The target is an FxDxF family PEP-CTERM protein from Chitinibacteraceae: MKLVQTLIASVVLSVAAVSAQAQVYSWGQHGPLESKSALVNGSFTDYFNFSLSATSNISGLLTSVTIPTFVSLESAAVTLYKGAVDNNGNVQAGSTSVGSFALGDLKAKSFSSLGSGSYFYKVSGVTNGSLGGSYTLSSSANVAPVPEPETYALMGLGLVGLLAARRRKAK

The starting design is a 63-residue minibinder: DEYYIKSSKYEKNGIRAIEILLIRKKDNEVVALVKIFFIGKTIYVFLDKDGDNKFTLFEFKRR

Modelled complex:
Amino acid sequence: MKLVQTLIASVVLSVAAVSAQAQVYSWGQHGPLESKSALVNGSFTDYFNFSLSATSNISGLLTSVTIPTFVSLESAAVTLYKGAVDNNGNVQAGSTSVGSFALGDLKAKSFSSLGSGSYFYKVSGVTNGSLGGSYTLSSSANVAPVPEPETYALMGLGLVGLLAARRRKAK
Amino acid sequence: DEYYIKSSKYEKNGIRAIEILLIRKKDNEVVALVKIFFIGKTIYVFLDKDGDNKFTLFEFKRR
């Protein structure tokens, strides 16, 4: 009984793995906003490499649009890892999951205080459109807040703006 | 506020797609976007005018 269940699960996984070739994208050092839309087929897995140069807060979002009959995702999910993946989709040993999110939640998932280093998103899912499906992965990054020397200059500019607004009110 | 635009093109399986993002400079927030799909003689335009990932679909057919 266990051997038959194991064989069935293996066949299902093998069929799923054959339906689409993985894409490995590289963002390099993560900018303030990274966004990539992709067209996918069958069961798919895609990777997005990036690096953080400083402790950062990351916010990720997975979205999709549907064109009835032609373009649709049945499901999709994203896992953020600390680690790396090569151009052939081989995950570096020692890579660890940071967290995950899925298609269907329209609110971004936040990951706070991620240290510098290498990261990747793994996007996986299943299409059910006759031409496949589409997703958009968005990732925003902000360096964890530390007061900058220029903060006092900005406060001064804000004060000037306030004084200018008072002069306009005198009209 | 000041804004900038990012656009991209991609293609697979007889689908051409264009995406245009409107981004606010001060915080790099996507405040609106358009996704355009060309499938056969039909053009599908998805508009998110509020940046909340709620799209209105417009369809243009050529017969």

The site is a stretch of the target's strands and the loops beside them. It offers hydroxyl groups at S37 and T136, and greasy surface at L33, at L39 and L131, and at V65 and I67. The effects described come from predicted structures and computed outcomes, so real binding may differ. Each round changes the binder and compares it with the reference, the best design so far.

## Round 1: positions 15 and 51

Does I15V+G51A hurt binding? No, it is predicted to help. The smaller V15 still rests on target L39 and L131, while A51 brushes target L106. The pose shifts, and the binder's first strand gains contacts: K6 against target L33, and hydrogen bonds from S8 to target S37 and from K12 to the target's L39 backbone. That closer fit may explain the gain, though neither change can claim it alone. This design becomes the reference.

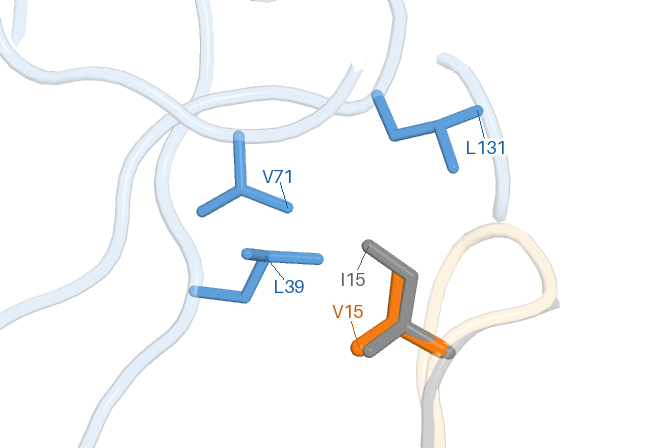
I15V near target L39, V71 and L131, with the old binder laid onto the new pose; the old side chain is gray, the new one orange and target residues blue. These views use one predicted model apiece and draw its polar contacts as dashes; only those that persist from model to model count as bonds in the text.

## Round 2: positions 12 and 57

Would ordering K12R+L57E give me a better binder? No, the prediction is a much worse one. R12 keeps lysine's contacts with target L39, and position 57 has no steady contact before or after. Next door, however, binder N13 loses its hold on target L39, N41 and L131, which may be the cost.

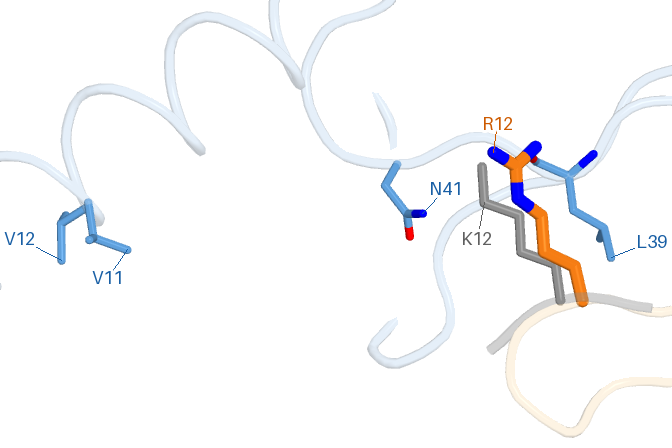
K12R beside target L39 and N41.

## Round 3: positions 6 and 12

How does K6G+K12E affect the bound state? It is predicted to be strongly destabilised, with no reliable pose. Both lysines lay against target leucines, K6 on L33 and K12 on L39. Glycine removes one side chain and glutamate reverses the other's charge; either could be responsible.

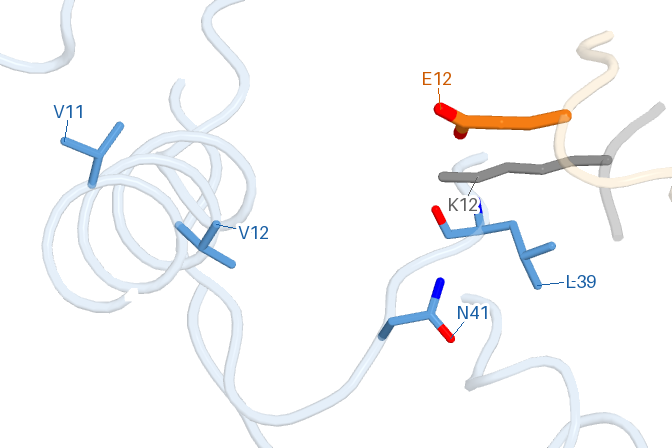
K12E with target L39 and N41.

## Round 4: positions 12 and 55

Is binding diminished in the K12R+F55M variant? Yes, predicted binding drops. R12 again preserves the contacts with target L39 while binder N13 slips off that leucine. F55 covered target T63 and V65, but M55 reaches only V65, perhaps for want of a broad ring.

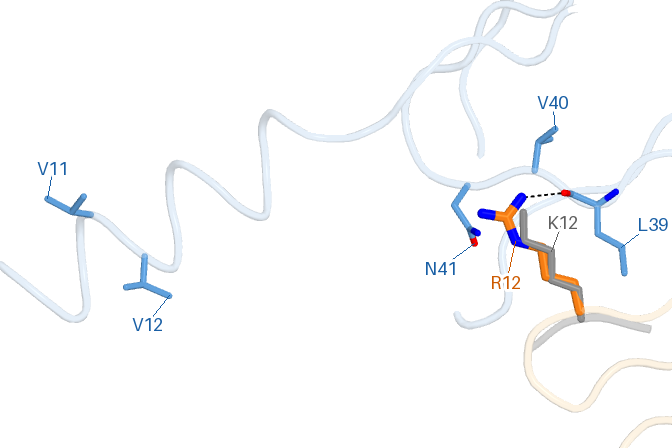
K12R near target L39, V40 and N41.

## Round 5: positions 19 and 21

Is binding worse or better with E19A+L21V? Far worse, as modelled. Binder E19 hydrogen-bonded to target S37 and T136, a natural pairing of carboxylate and hydroxyls that alanine cannot make. Position 21 only grazes the target as either residue, so the missing bonds are the likelier cause.

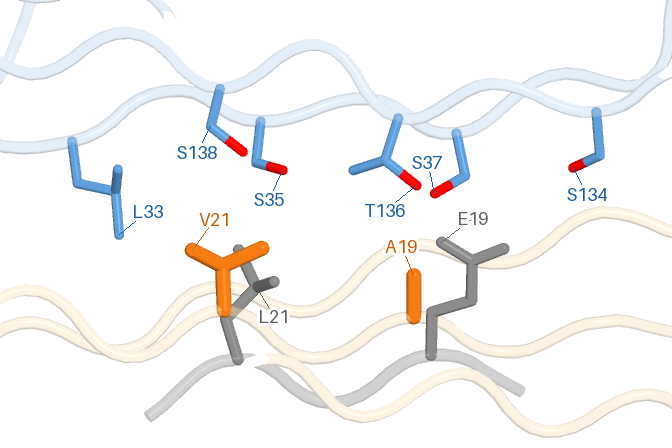
E19A and L21V facing target L33, S35, S37, T136 and S138.

## Round 6: positions 46 and 55

Does F46D+F55M hurt binding? Yes, it is expected to hurt badly. F46 lay across target V65 and I67, whereas D46 loses I67 and puts a charge against V65. M55 trades target T63 for S64. Stripping both aromatic rings from this greasy patch probably explains the drop.

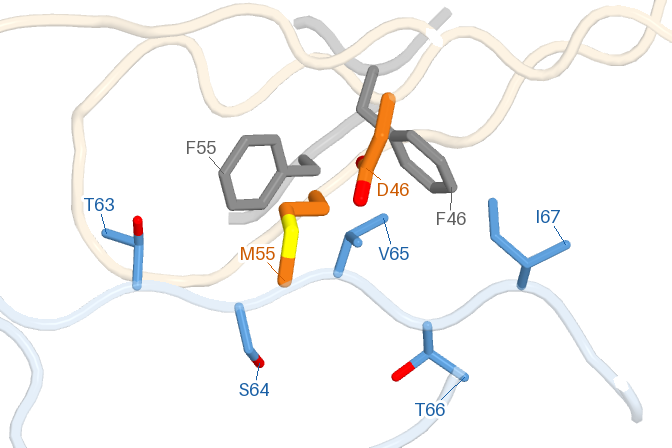
F46D and F55M along target T63 to I67.

## Round 7: positions 33 and 46

Would L33P+F46E be a better binder to order? No, it is predicted to be far worse, and its placement is uncertain. Binder L33 sat against target T63, and proline there may disrupt the binder's strand. Glutamate at 46, like aspartate, seems ill suited to target V65 and I67.

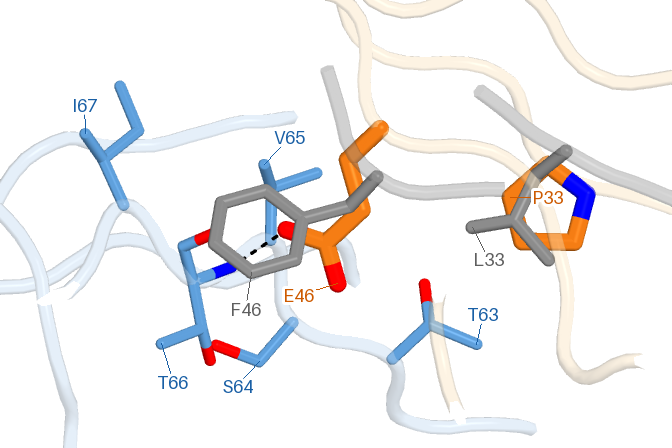
F46E and L33P near target T63, V65 and I67.

## Round 8: positions 4 and 20

What does Y4F+I20Y do to the bound state? It destabilises it sharply in the prediction. Y4 skimmed target P32 and L33, and I20 had no steady partner. In a shifted pose, F4 meets target P145, while Y20 lies on target A153 and G156 and bonds to the A153 backbone. These new contacts fall outside the original site and evidently do not compensate.

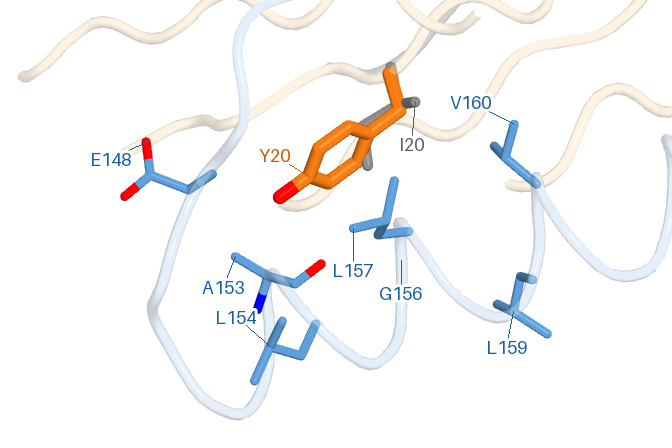
I20Y with target A153, G156 and their neighbours.

## Round 9: positions 5 and 6

Does I5K+K6R diminish binding? Yes, greatly, by a prediction that settles on no clear pose. I5 had only glancing contact with target Y152 and A153, and K6 leaned on target L33. Lysine at 5 replaces a good strand-forming hydrophobic residue, so the trouble may lie in the binder's own fold.

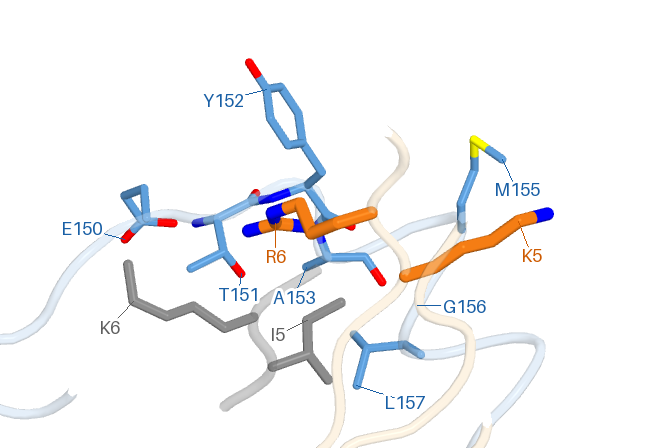
I5K and K6R near target E150 to L157, with the variant laid onto the earlier design's pose.

## Round 10: positions 5 and 13

Is binding worse or better with I5L+N13D? Predicted binding is much worse. N13 touched target L39 and hydrogen-bonded to target N41 and the L131 backbone; D13 is left just brushing N41 and L131. Aspartate lacks asparagine's hydrogen-donating amide, a plausible reason, although L5 also loses its faint contacts.

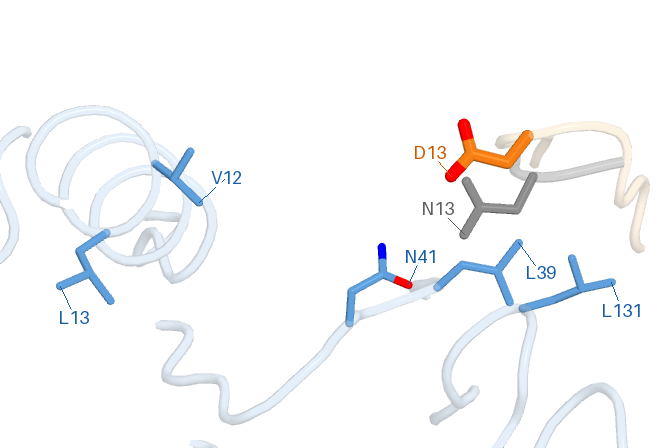
N13D among target L39, N41 and L131.

## Round 11: positions 21 and 44

Does L21E+Y44Q harm binding? Yes, severely in the model, which cannot place the binder with confidence. Glutamine removes the ring that Y44 held against target I67. Glutamate brings a charge to where L21 lightly met target L33, S35 and S138. Both plausibly weaken nonpolar packing.

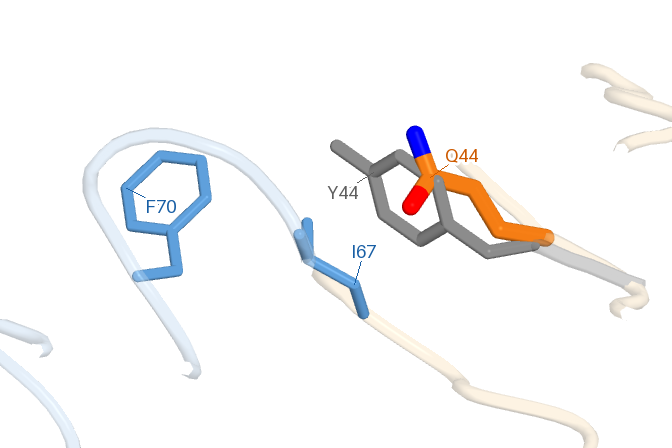
Y44Q by target I67 and F70, with the variant laid onto the earlier design's pose.

## Round 12: positions 4 and 20

Would ordering Y4D+I20M improve on the reference? No, expect a far worse binder, with no dependable pose. Y4 only grazed target P32 and L33 and I20 had no steady contact, so the interface does not explain this result.

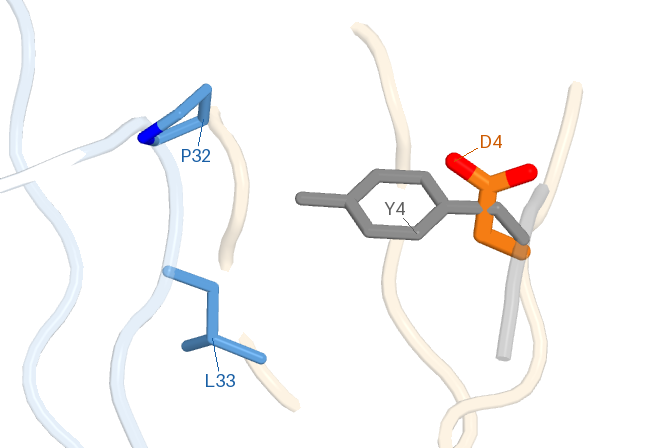
Y4D beside target P32 and L33.

## Round 13: positions 19 and 39

How does the bound state fare with E19L+I39L? It is heavily destabilised in the prediction, and no trustworthy pose emerges. Leucine cannot replace E19's hydrogen bonds to target S37 and T136. The second change looks milder, but reshapes a side chain that fitted against target I67 and F70.

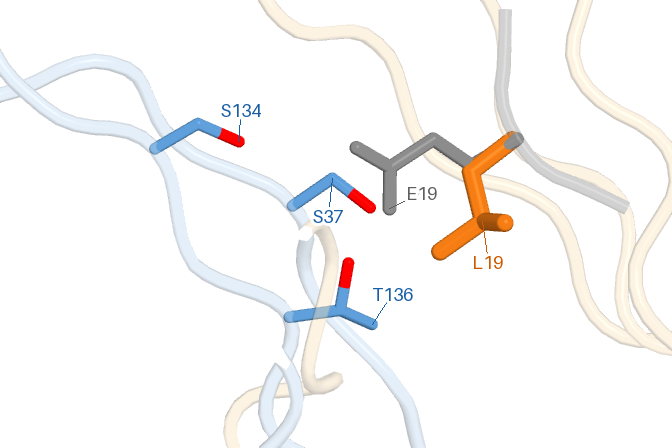
E19L opposite target S37, S134 and T136, with the variant laid onto the earlier design's pose.

## Round 14: positions 2 and 8

Is binding diminished with E2N+S8G? Yes, according to the model. Position 2 makes no steady contact either way, while G8 gives up serine's hydrogen bond to target S37. That loss, along with glycine's floppiness in a strand, is the more likely explanation.

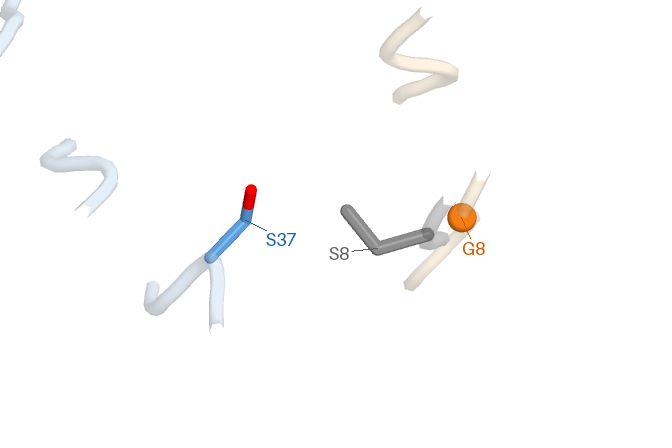
S8G next to target S37.

## Round 15: positions 19 and 49

Is binding worse or better with E19R+K49R? Much worse is the prediction, with the pose left unresolved. K49 had no steady target contact, so suspicion falls on position 19. Arginine is bulkier than glutamate and cannot accept hydrogen bonds from target S37 and T136 in the same way.

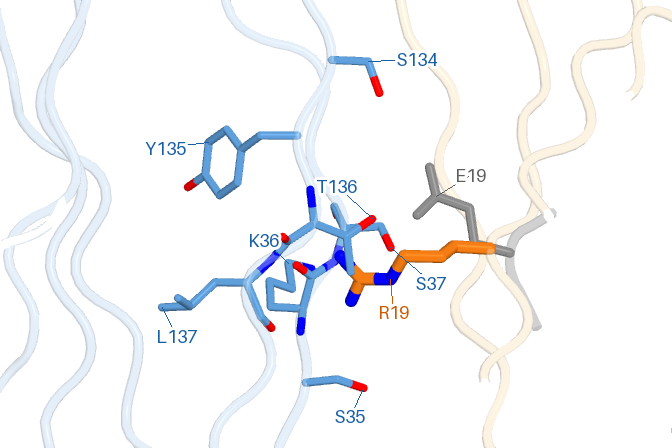
E19R near target S35, S37 and T136, with the variant laid onto the earlier design's pose.

## Round 16: positions 19 and 28

Does E19M+N28S hurt binding? Yes, predicted binding suffers, though less than in the other rounds at position 19. Methionine still lies against target T136, which may soften the loss of glutamate's hydrogen bonds. S28 stays on target P32 but exchanges N28's bonds to target A141 and N142 for a backbone bond to S140.

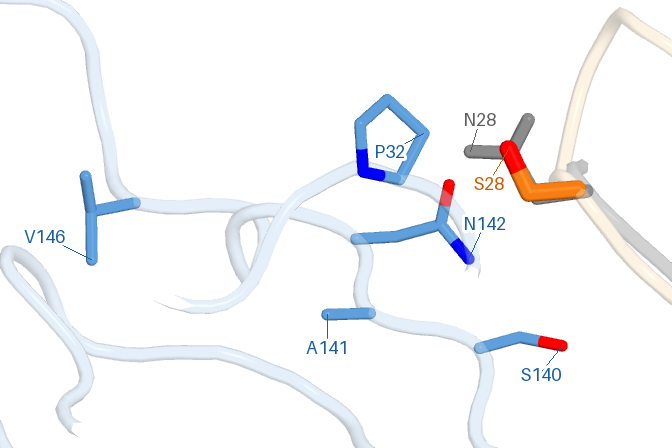
N28S among target P32, S140, A141 and N142.

## Round 17: positions 5 and 34

Would I5L+V34H give me a better binder? No, a far worse one in the model. L5 loses its light touch on target Y152 and A153, and position 34 has no steady contact as either residue. Elsewhere, binder N13 loses its bonds to target N41 and L131. Both changes remove branched residues that suit strands, so the damage may be indirect.

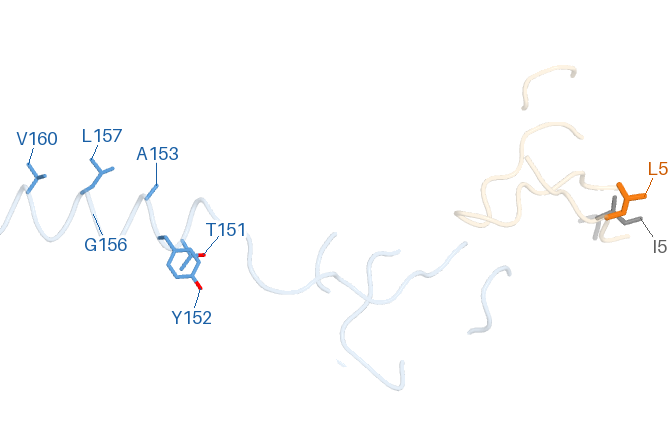
I5L near target Y152, A153 and G156.

## Round 18: positions 50 and 55

How would you characterise the impact of D50H+F55W on the bound state? It is predicted to be stabilised. W55 keeps phenylalanine's contacts with target T63 and V65 and adds a hydrogen bond to the target's S64 backbone, something tryptophan's ring NH allows. Binder K35 and N53 also gain bonds to this stretch of backbone, while giving up some other contacts. H50, unlike D50, grazes target K107. Tryptophan looks the likelier contributor, but it is not tested alone. This design becomes the reference.

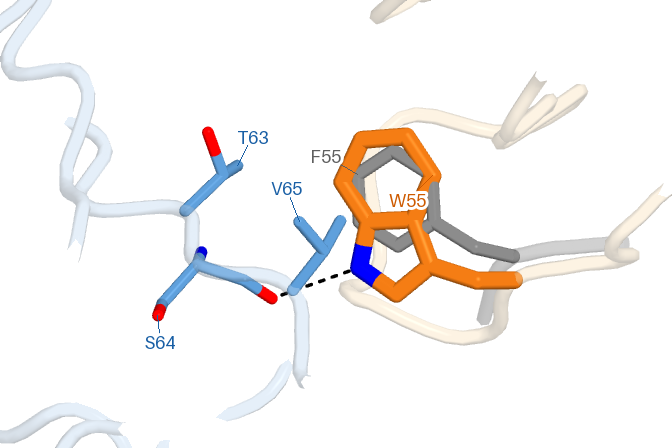
F55W against target T63, S64 and V65.

## What the target wants

The best design carries I15V+G51A and D50H+F55W, and is predicted to bind far better than the start, with a confidently modelled interface: DEYYIKSSKYEKNGVRAIEILLIRKKDNEVVALVKIFFIGKTIYVFLDKHADNKWTLFEFKRR

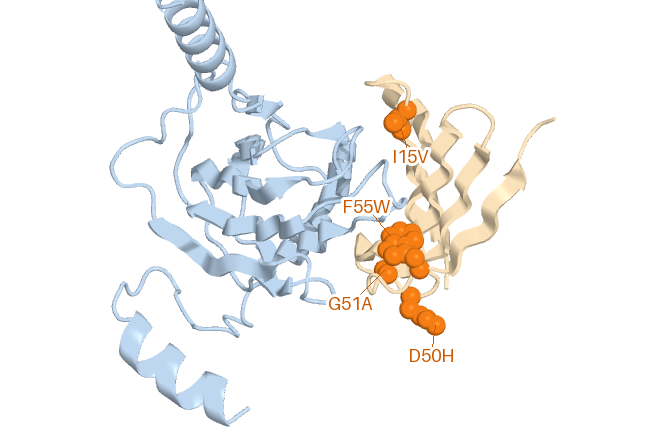
The whole final complex, with the target pale blue, the binder pale orange and side chains that differ from the start as orange spheres.

The predictions favor hydrophobic cover for target V65 and I67, supplied by binder F37, I39, Y44 and F46, with tryptophan at 55 adding a backbone hydrogen bond. Around target L39 and L131, they favor a compact valine at binder position 15, alongside Y10, K12 and N13. Between these patches, the target's hydroxyls want polar partners: binder E19 for S37 and T136, S8 for S37, and K35 for T63 and T136. At the edge, binder K6 holds target L33, and N28 holds target P32 and N142.

The predictions argue against acids at binder position 46, methionine at 55, and replacing K12, N13 or E19. They also discourage glycine or proline in the binder's strands, and changes to strand residues such as Y4, I5 and I20, despite their scant target contact. Because the changes come in pairs, each of these single-position preferences is an inference.